# Redesigning a nanobody against a HicB-like antitoxin

The target was a HicB-like antitoxin of toxin-antitoxin system domain-containing protein, or possibly one domain of it.

Target sequence: MSLKFTIIYHKESKWYVAFCPDLGVTSQGETLEKAQDNIKEAIELYLEDAPKEEVARFTDTPFVETIEINKV

Starting nanobody, numbered sequentially rather than by an antibody scheme: DVQLVESGGGLVQPGGSLRLSCAYSGSLSSSFIMDWYRQAPGKERELVAGITINLRVGADSTNYADSVKGRFTISRDSAKNTVYLQMNSLKPEDTAVYYCNARDFIGVKLYKYWGQGTQVTVSS

Predicted structure:
Amino acid sequence: MSLKFTIIYHKESKWYVAFCPDLGVTSQGETLEKAQDNIKEAIELYLEDAPKEEVARFTDTPFVETIEINKV
Amino acid sequence: DVQLVESGGGLVQPGGSLRLSCAYSGSLSSSFIMDWYRQAPGKERELVAGITINLRVGADSTNYADSVKGRFTISRDSAKNTVYLQMNSLKPEDTAVYYCNARDFIGVKLYKYWGQGTQVTVSS
């Protein structure tokens, strides 16, 4: 069974911050690749004790977009 | 409204030690980042050490700038809502104002909070 999670990345100065809104899990790394590895590890640790019912909900991939609104 | 208060700065001789504390209060989520930054006169503020706190995961993740690896240790005491920076083997180049920073996701937005800083001076 393949589980799918949404990750939001922010570049903060010279670091990348990663957040999984599905689980409320955060990580960071010196590069995007390190932040990706770290959020995956944090998710895997979360899932070790997660209820099976909670986990089963993450088989779908949302369509995600950022839109710009200019407000004066 | 999140508040951060640093303490523990001071004057110390080269080779000495200090422990900084950052007490935090207010509404942080179950997942947040606490960092120590420092700024020497005329320099950019730079990351020193960070700790990622995921209350639901049970393990903290730490990271350090290369210049402080092996000398500085970041830790926390969640019962006291405090993050510590243990600074050993201090050098004159560690002289700076040290700032505590919190980064917290509310929804998909990253919010940032800063303390007012504590001075560390390493000098004979």
């Amino acid at each position: 069974m393949s589980l799918k999670f949404t990750i939001i990345y922010h570049k903060e100065s010279k670091w990348y911050v990663a957040f999984c809104p599905d689980l409320g899990v955060t990580s960071q790394g010196e590069t995007l690749e390190k932040a990706q590895d770290n959020i995956k590890e944090a998710i895997e640790l979360y899932l070790e004790d997660a209820p099976k019912e909670e986990v089963a909900r993450f088989t779908d991939t949302p369509f995600v977009e950022t839109i710009e609104i200019n407000k004066v | 409204d999140v508040q951060l208060v640093e303490s523990g700065g001071g004057l110390v001789q080269p080779g000495g030690s200090l422990r900084l504390s950052c007490a935090y209060s207010g509404s942080l989520s179950s997942s947040f980042i606490m960092d120590w930054y420092r700024q020497a006169p005329g320099k950019e503020r730079e990351l020193v050490a960070g700790i990622t706190i995921n209350l639901r995961v049970g393990a903290d993740s730490t990271n350090y700038a290369d210049s402080v690896k092996g000398r500085f240790t970041i830790s926390r005491d969640s019962a006291k809502n405090t993050v510590y920076l243990q600074m050993n083997s201090l050098k004159p180049e560690d002289t700076a104002v040290y700032y505590c920073n919190a980064r917290d996701f509310i929804g998909v937005k990253l919010y940032k909070y800063w303390g007012q800083g504590t001075q560390v001076t390493v000098s004979s």

Nothing here was measured; every structure and outcome is a computed prediction.

Candidate 1. With S31N/D35L in the nanobody's CDR1, predicted affinity fell below that of the starting design. The binder's S31 had rested against target V25 and hydrogen-bonded to both the backbone and side chain of target T26, while its D35 only grazed target Q28. The variant could not be placed reliably on the target. Asparagine may have fitted poorly where the small serine sat, though either change could have been responsible.

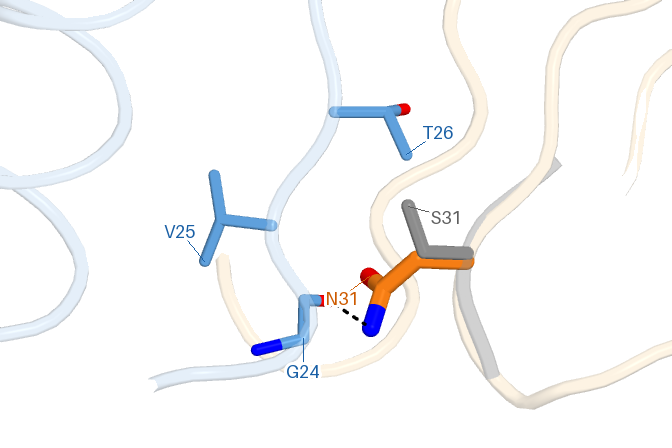
S31N beside target G24, V25 and T26, with the old side chain in gray, the new one in orange and target residues in blue. The close-ups each come from a single predicted structure, whose polar contacts are dashed; the text follows the consensus of the predictions, so the two can differ.

Candidate 2. In terms of predicted binding, S30A/I33L/G50I/N54K was a step backward from the running best, still the starting design. The binder's I33 had lain across target V17, T26 and Q28, and its N54 had touched target V25 while hydrogen-bonding to the T26 backbone. Binder S30 and G50 made only glancing contact. No dependable binding arrangement emerged, so a disturbed fit along this target strand was only a plausible explanation.

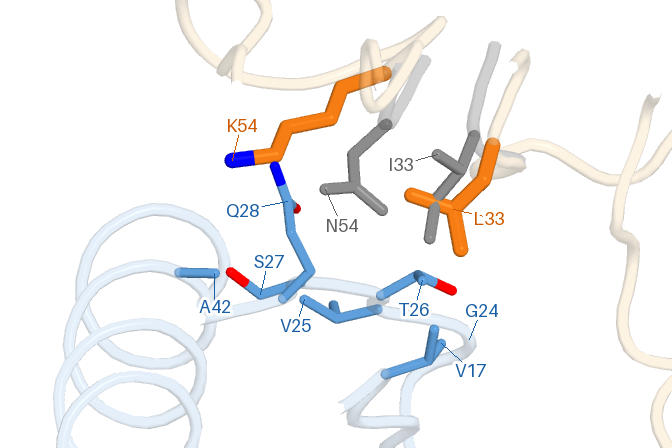
I33L and N54K with target V17, G24 through Q28, and A42.

Candidate 3. Modelled engagement of the target by the S31Q/T52L/F105L/L110T variant waned. Besides altering S31, it replaced binder T52, which leaned on target T26; binder F105, which covered target H10, V17 and F19; and binder L110, which met target H10 and E12. Giving up an aromatic ring on a largely nonpolar patch could have been costly, but the new complex was too uncertain to confirm that.

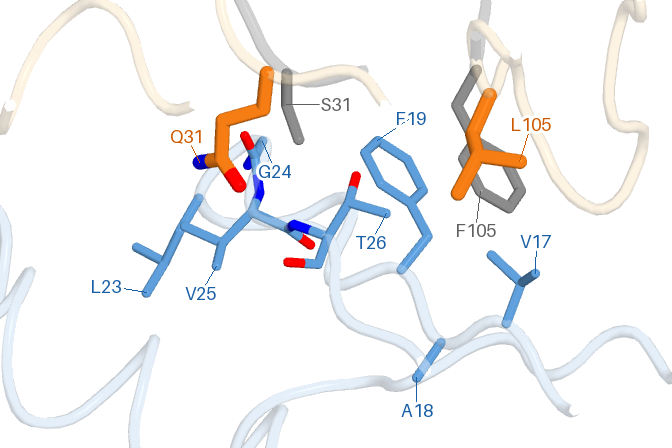
S31Q and F105L, laid onto the earlier design's pose, near target V17, F19, V25 and T26.

Candidate 4. With S31Y/G50H, predicted binding suffered. Both changes put rings where the binder had very small residues, one beside target V25 and T26 and the other at the edge of target Q28. Crowding was a reasonable suspicion, although there was no trustworthy structure in which to check it.

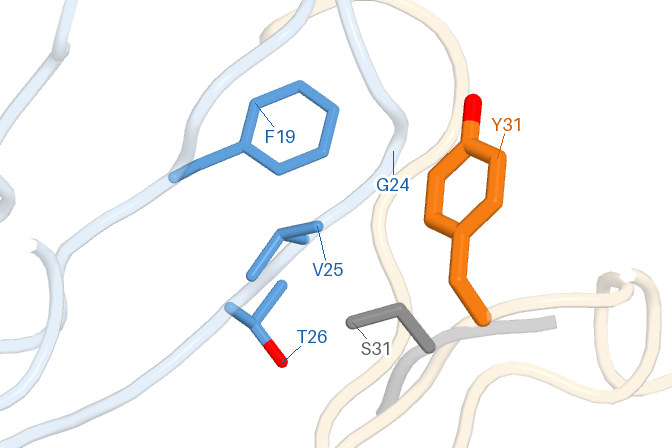
S31Y with target F19, G24, V25 and T26.

Candidate 5. N54T/R103N was computed to be unfavorable for binding. Both original binder residues had made hydrogen bonds, N54 to the backbone of target T26 and R103 to target Q28. Their shorter replacements may have been unable to reach those partners, but the variant's position on the target remained unresolved.

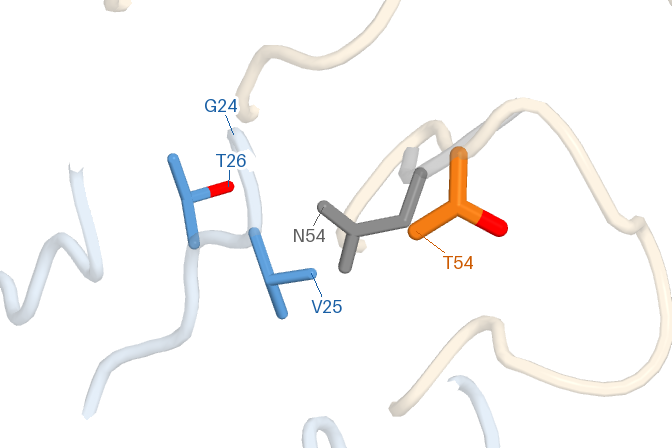
N54T next to target G24, V25 and T26.

Candidate 6. Predicted affinity for I33F/N54T was compromised. Threonine again replaced the binder's backbone-bonding asparagine, this time with a phenylalanine where isoleucine had fitted against target V17, T26 and Q28. The larger hydrophobic side chain did not rescue the design, and without a credible model of the complex the two effects could not be separated.

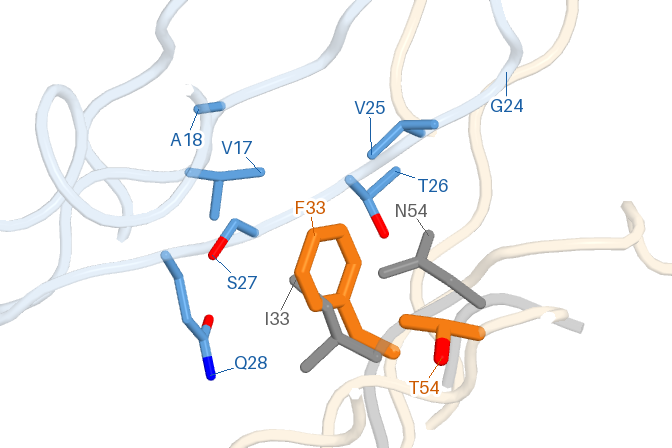
I33F and N54T with target V17, A18 and G24 through Q28.

Candidate 7. For modelled binding, S31N/I33S/N54S/R103H was a step down from the running best. It removed the binder's hydrophobic contact residue at position 33 while altering side chains that had hydrogen-bonded to target T26 and Q28. Packing and polar pairing may both have weakened, though the new contacts could not be determined.

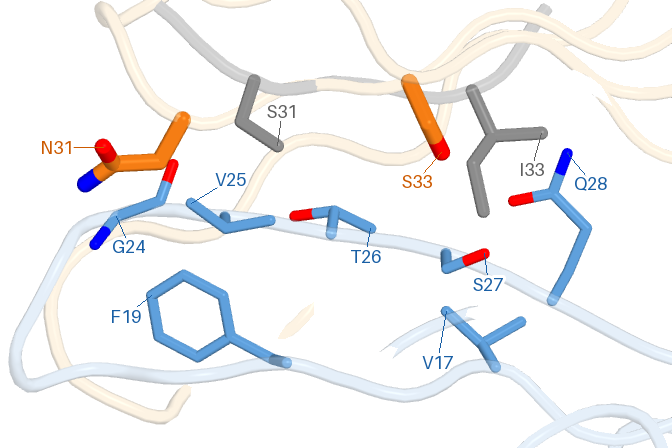
S31N and I33S near target V17, F19 and G24 through Q28.

Candidate 8. Predicted engagement by the G50Q/K112G variant persisted about unchanged. The binder's new Q50 lay against target Q28 and hydrogen-bonded to it, while glycine at 112 gave up a salt bridge to target E12. Binder R103 switched from target Q28 to a salt bridge with E12. Binder I33 also lost touch with Q28, and the backbone of binder V108 gained a hydrogen bond to target H10. Gains and losses apparently cancelled, and the starting design stayed the running best.

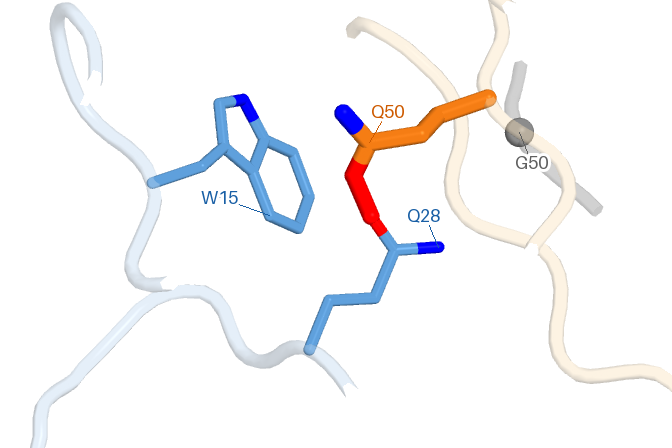
G50Q beside target W15 and Q28.

Candidate 9. With M34I/R103K/Y111E/K112L, predicted binding improved greatly. Binder R103 had hydrogen-bonded to target Q28, and binder K112 had formed a salt bridge with target E12; now K103 and L112 both nestled against E12. Elsewhere, binder D35 took up a hydrogen bond to target Q28, the binder's V108 backbone bonded to target H10, and binder L110 reached target V17, although binder S31 lost its bond to the target's T26 backbone. Neither position 34 nor 111 touched the target steadily, before or after. CDR3 may have seated better, but no single change could be credited. All four were carried forward in the new running best.

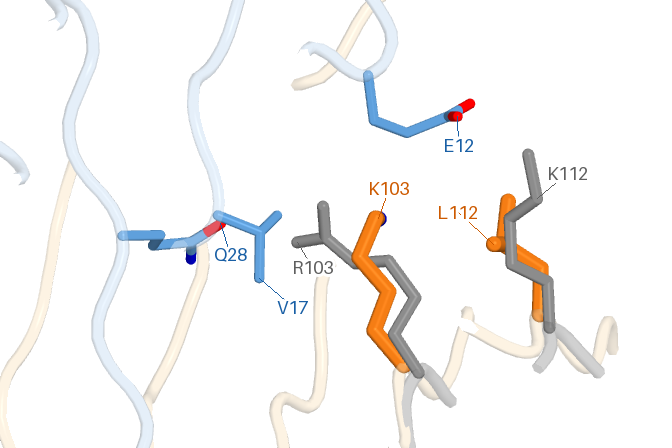
R103K and K112L with target E12, V17 and Q28.

Candidate 10. D35E/V108K was strongly unfavorable for predicted binding. In the running best, binder D35 hydrogen-bonded to target Q28, and binder V108 sat against target I8 and P21 with its backbone bonded to target H10. No reliable complex was obtained. A charged lysine would be expected to suit that nonpolar spot poorly, and the longer glutamate may have overshot its partner.

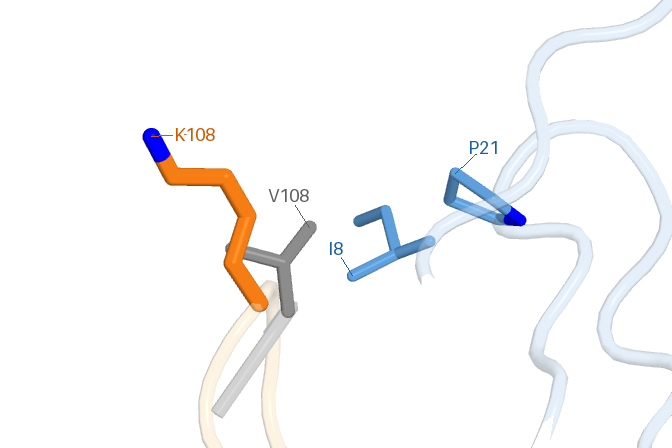
V108K near target I8 and P21.

Candidate 11. Computed affinity for S31P/I33L/D35K/R56T was severely compromised. Proline lacks the hydroxyl and backbone NH of binder S31, which had been hydrogen-bonding to target T26 and the G24 backbone. Lysine reversed the charge facing target Q28, leucine reshaped the contact with target V17, T26 and Q28, and threonine shortened the side chain lying on target Y46. Any of these could have mattered, since the variant found no convincing placement.

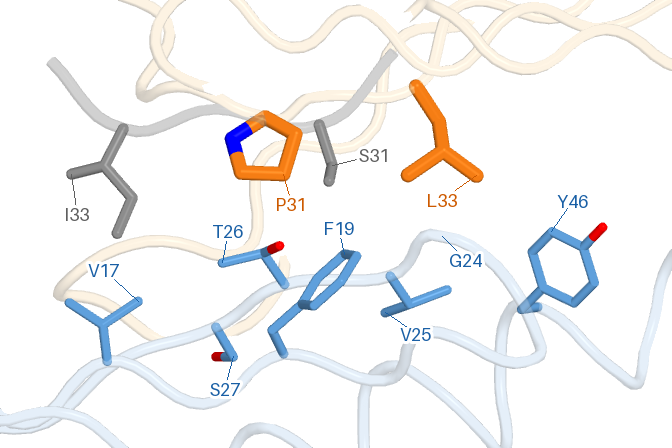
S31P and I33L with target V17, F19, G24 through S27, and Y46.

Candidate 12. In terms of predicted binding, S31N/I33Y was a long step backward from the running best. Binder N31 touched target G24 without the serine's hydrogen bonds, and binder Y33 lay along target T26, S27 and Q28, no longer reaching V17. The whole nanobody shifted. Its framework gained contacts, Y37 with target W15 and Q28 and E44 with target K14, but its T52 and N54 let go of target V25 and T26. The bulkier pair seemed to have levered CDR2 off the strand.

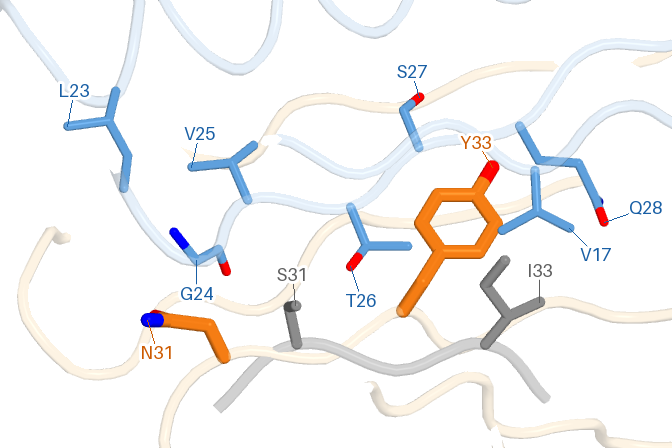
I33Y and S31N with target V17 and L23 through Q28.

Candidate 13. Engagement by the K109R/L112Y variant was predicted to stay about level. Binder Y112 kept leucine's contact with target E12 and added a hydrogen bond, while binder R109 lost lysine's faint touch on target H10. Near target E30, binder N63 gained packing and a hydrogen bond, and the like-charged binder D66 was no longer close. These seemingly helpful contacts did not explain the flat result, and neither change was kept.

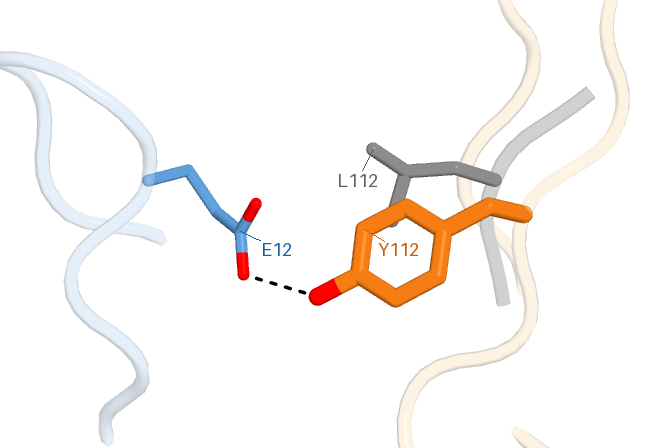
L112Y beside target E12.

Candidate 14. With R56K/F105Y/E111Y/L112S, modelled binding was essentially unaffected. Binder K56 stayed on target Y46 and hydrogen-bonded to the target's L23 backbone. Binder Y105 preserved the ring contacts with target H10, V17 and F19 and added a hydrogen bond to H10. Against that, binder S112 left target E12, and the binder's V108 backbone lost its bond to H10; position 111 remained out of contact. The effects may have offset one another, and the running best stood.

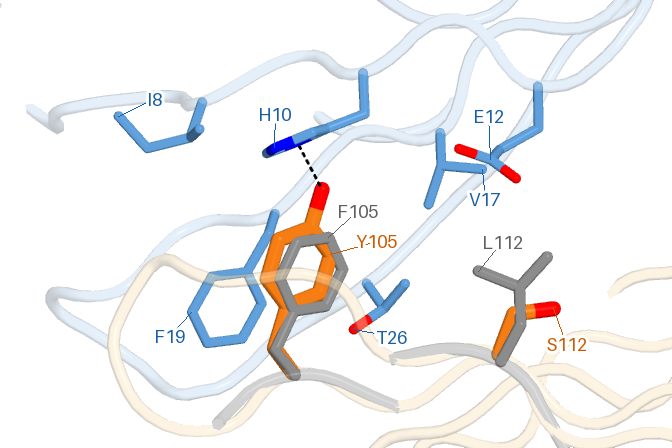
F105Y and L112S with target I8, H10, E12, V17, F19 and T26.

Candidate 15. S31T/T52S/R56Y/L112Q came out as highly unfavorable in the prediction. The first two changes look mild, but they added and removed a methyl group at binder positions that both contacted target T26. The others replaced side chains resting on target Y46 and E12. A tight steric fit around T26 would account for the result, though the complex was too poorly defined to assign blame.

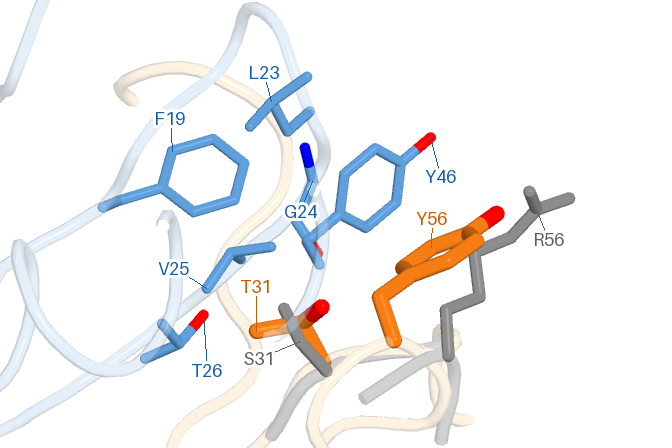
S31T and R56Y, laid onto the earlier design's pose, near target F19, L23 through T26, and Y46.

Candidate 16. Predicted affinity for V57L/F105Y improved. Binder V57 had touched L45 and Y46 on the target's helix, and the longer leucine reached A42 as well. Binder Y105 again kept its aromatic packing and hydrogen-bonded to target H10, while the binder's V108 backbone again lost its bond to that histidine. Fuller coverage of the nonpolar helix face plausibly helped, but neither change was tested alone. Both entered the running best.

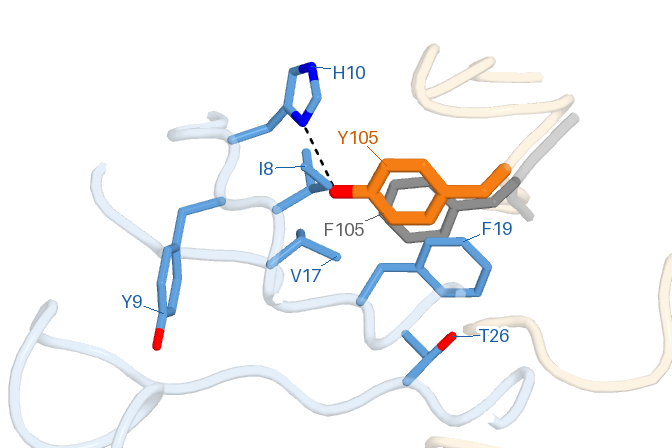
F105Y with target I8, Y9, H10, V17, F19 and T26.

Candidate 17. For computed binding, S30L/N54Y was a setback from the running best. Binder L30 lost serine's light touch on target G24. Binder Y54 kept the contact with target V25 and the bond to the T26 backbone, and even reached target A42, while binder R56 gained a hydrogen bond to target Y46. However, binder S31 traded its bonds to the target's G24 backbone and T26 side chain for a bond to the T26 backbone, and binder I33 came off target V17. Accommodating the larger residues may have unsettled CDR1.

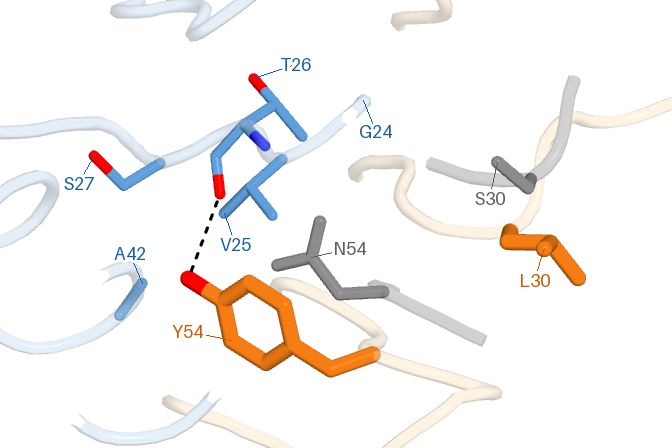
N54Y and S30L near target G24 through S27 and A42.

Candidate 18. Modelled engagement by the R56K/D104Q variant intensified. By now binder R56 already lay on target Y46 and bonded to the L23 backbone, and lysine did the same. Binder position 104 made no lasting contact in either form. Binder S31 moved its backbone-directed bond from target G24 to T26 and slipped off V25, while binder K69 came near the like-charged target K34. The contacts offered no clear reason for the gain. Both changes were carried forward.

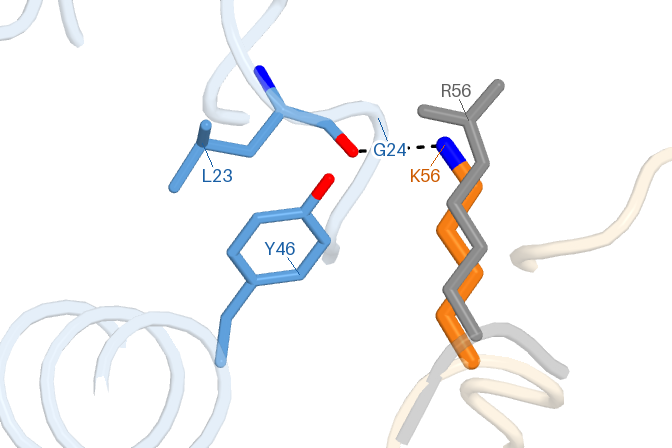
R56K beside target L23, G24 and Y46.

Candidate 19. With N54Q/L57I/K109E/L112S, predicted binding suffered. Binder Q54 still bonded to the target's T26 backbone, and binder I57 still covered target A42, L45 and Y46, but both lost target V25. Binder S112 gave up target E12, and position 109 stayed out of contact. Elsewhere, binder S31 lost its bond to the T26 side chain, T52 its packing on that threonine, and K56 its bond to target L23. New contacts of binder S31 with target V25 and binder Y105 with target T26 apparently could not compensate.

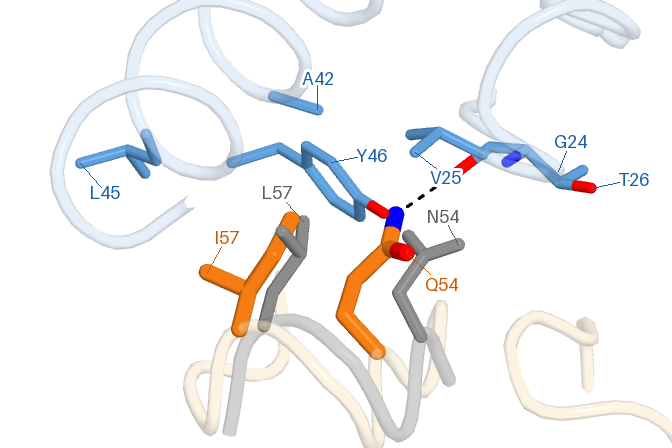
L57I and N54Q with target G24 through T26, A42, L45 and Y46.

The best design overall was candidate 18, which carried M34I/R56K/V57L/R103K/D104Q/F105Y/Y111E/K112L and was predicted, with a well-defined interface, to bind far better than the start.

Final sequence: DVQLVESGGGLVQPGGSLRLSCAYSGSLSSSFIIDWYRQAPGKERELVAGITINLKLGADSTNYADSVKGRFTISRDSAKNTVYLQMNSLKPEDTAVYYCNAKQYIGVKLELYWGQGTQVTVSS

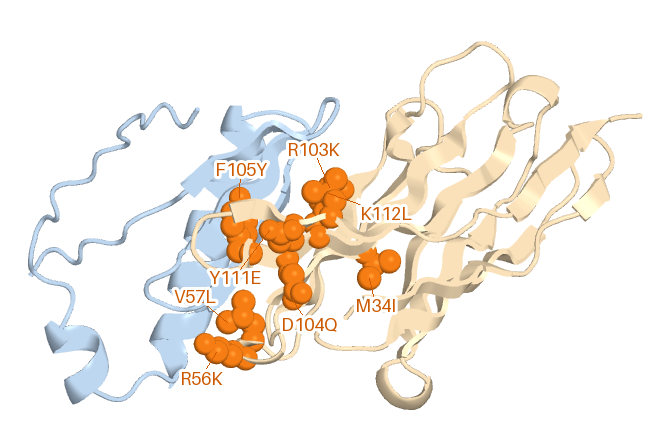
The whole final complex, with the target in pale blue, the binder in pale orange and side chains that differ from the start as orange spheres.

The predictions favored a binder that preserved a close fit along the target strand from G24 to Q28. That meant a small hydroxyl-bearing S31, a branched hydrophobic I33, T52 against target T26, N54 bonded to the strand's backbone, and D35 paired with target Q28. Every candidate that altered any of these binder positions fared worse, even with conservative replacements, although none was changed in isolation.

On either side of that strand, the predictions favored nonpolar packing edged with hydrogen bonds. Binder L57 covered target V25, A42, L45 and Y46, with binder K56 lying on Y46 and reaching the L23 backbone. An aromatic ring at binder position 105, finally tyrosine, covered target H10, V17 and F19, supported by binder V108 on target I8 and binder L110 on H10 and V17. Binder K103 and L112 flanked target E12 with no need for a salt bridge, and the binder's framework L47 and N63 rested on target W15.

The models argued against bulk at binder positions 31, 33 and 54 and, more tentatively, against a charge at 108 or a charge reversal at 35. Extra hydrogen bonds did not reliably improve predicted binding; the gains came from adjusting the surrounding positions while keeping the residues that held the central strand.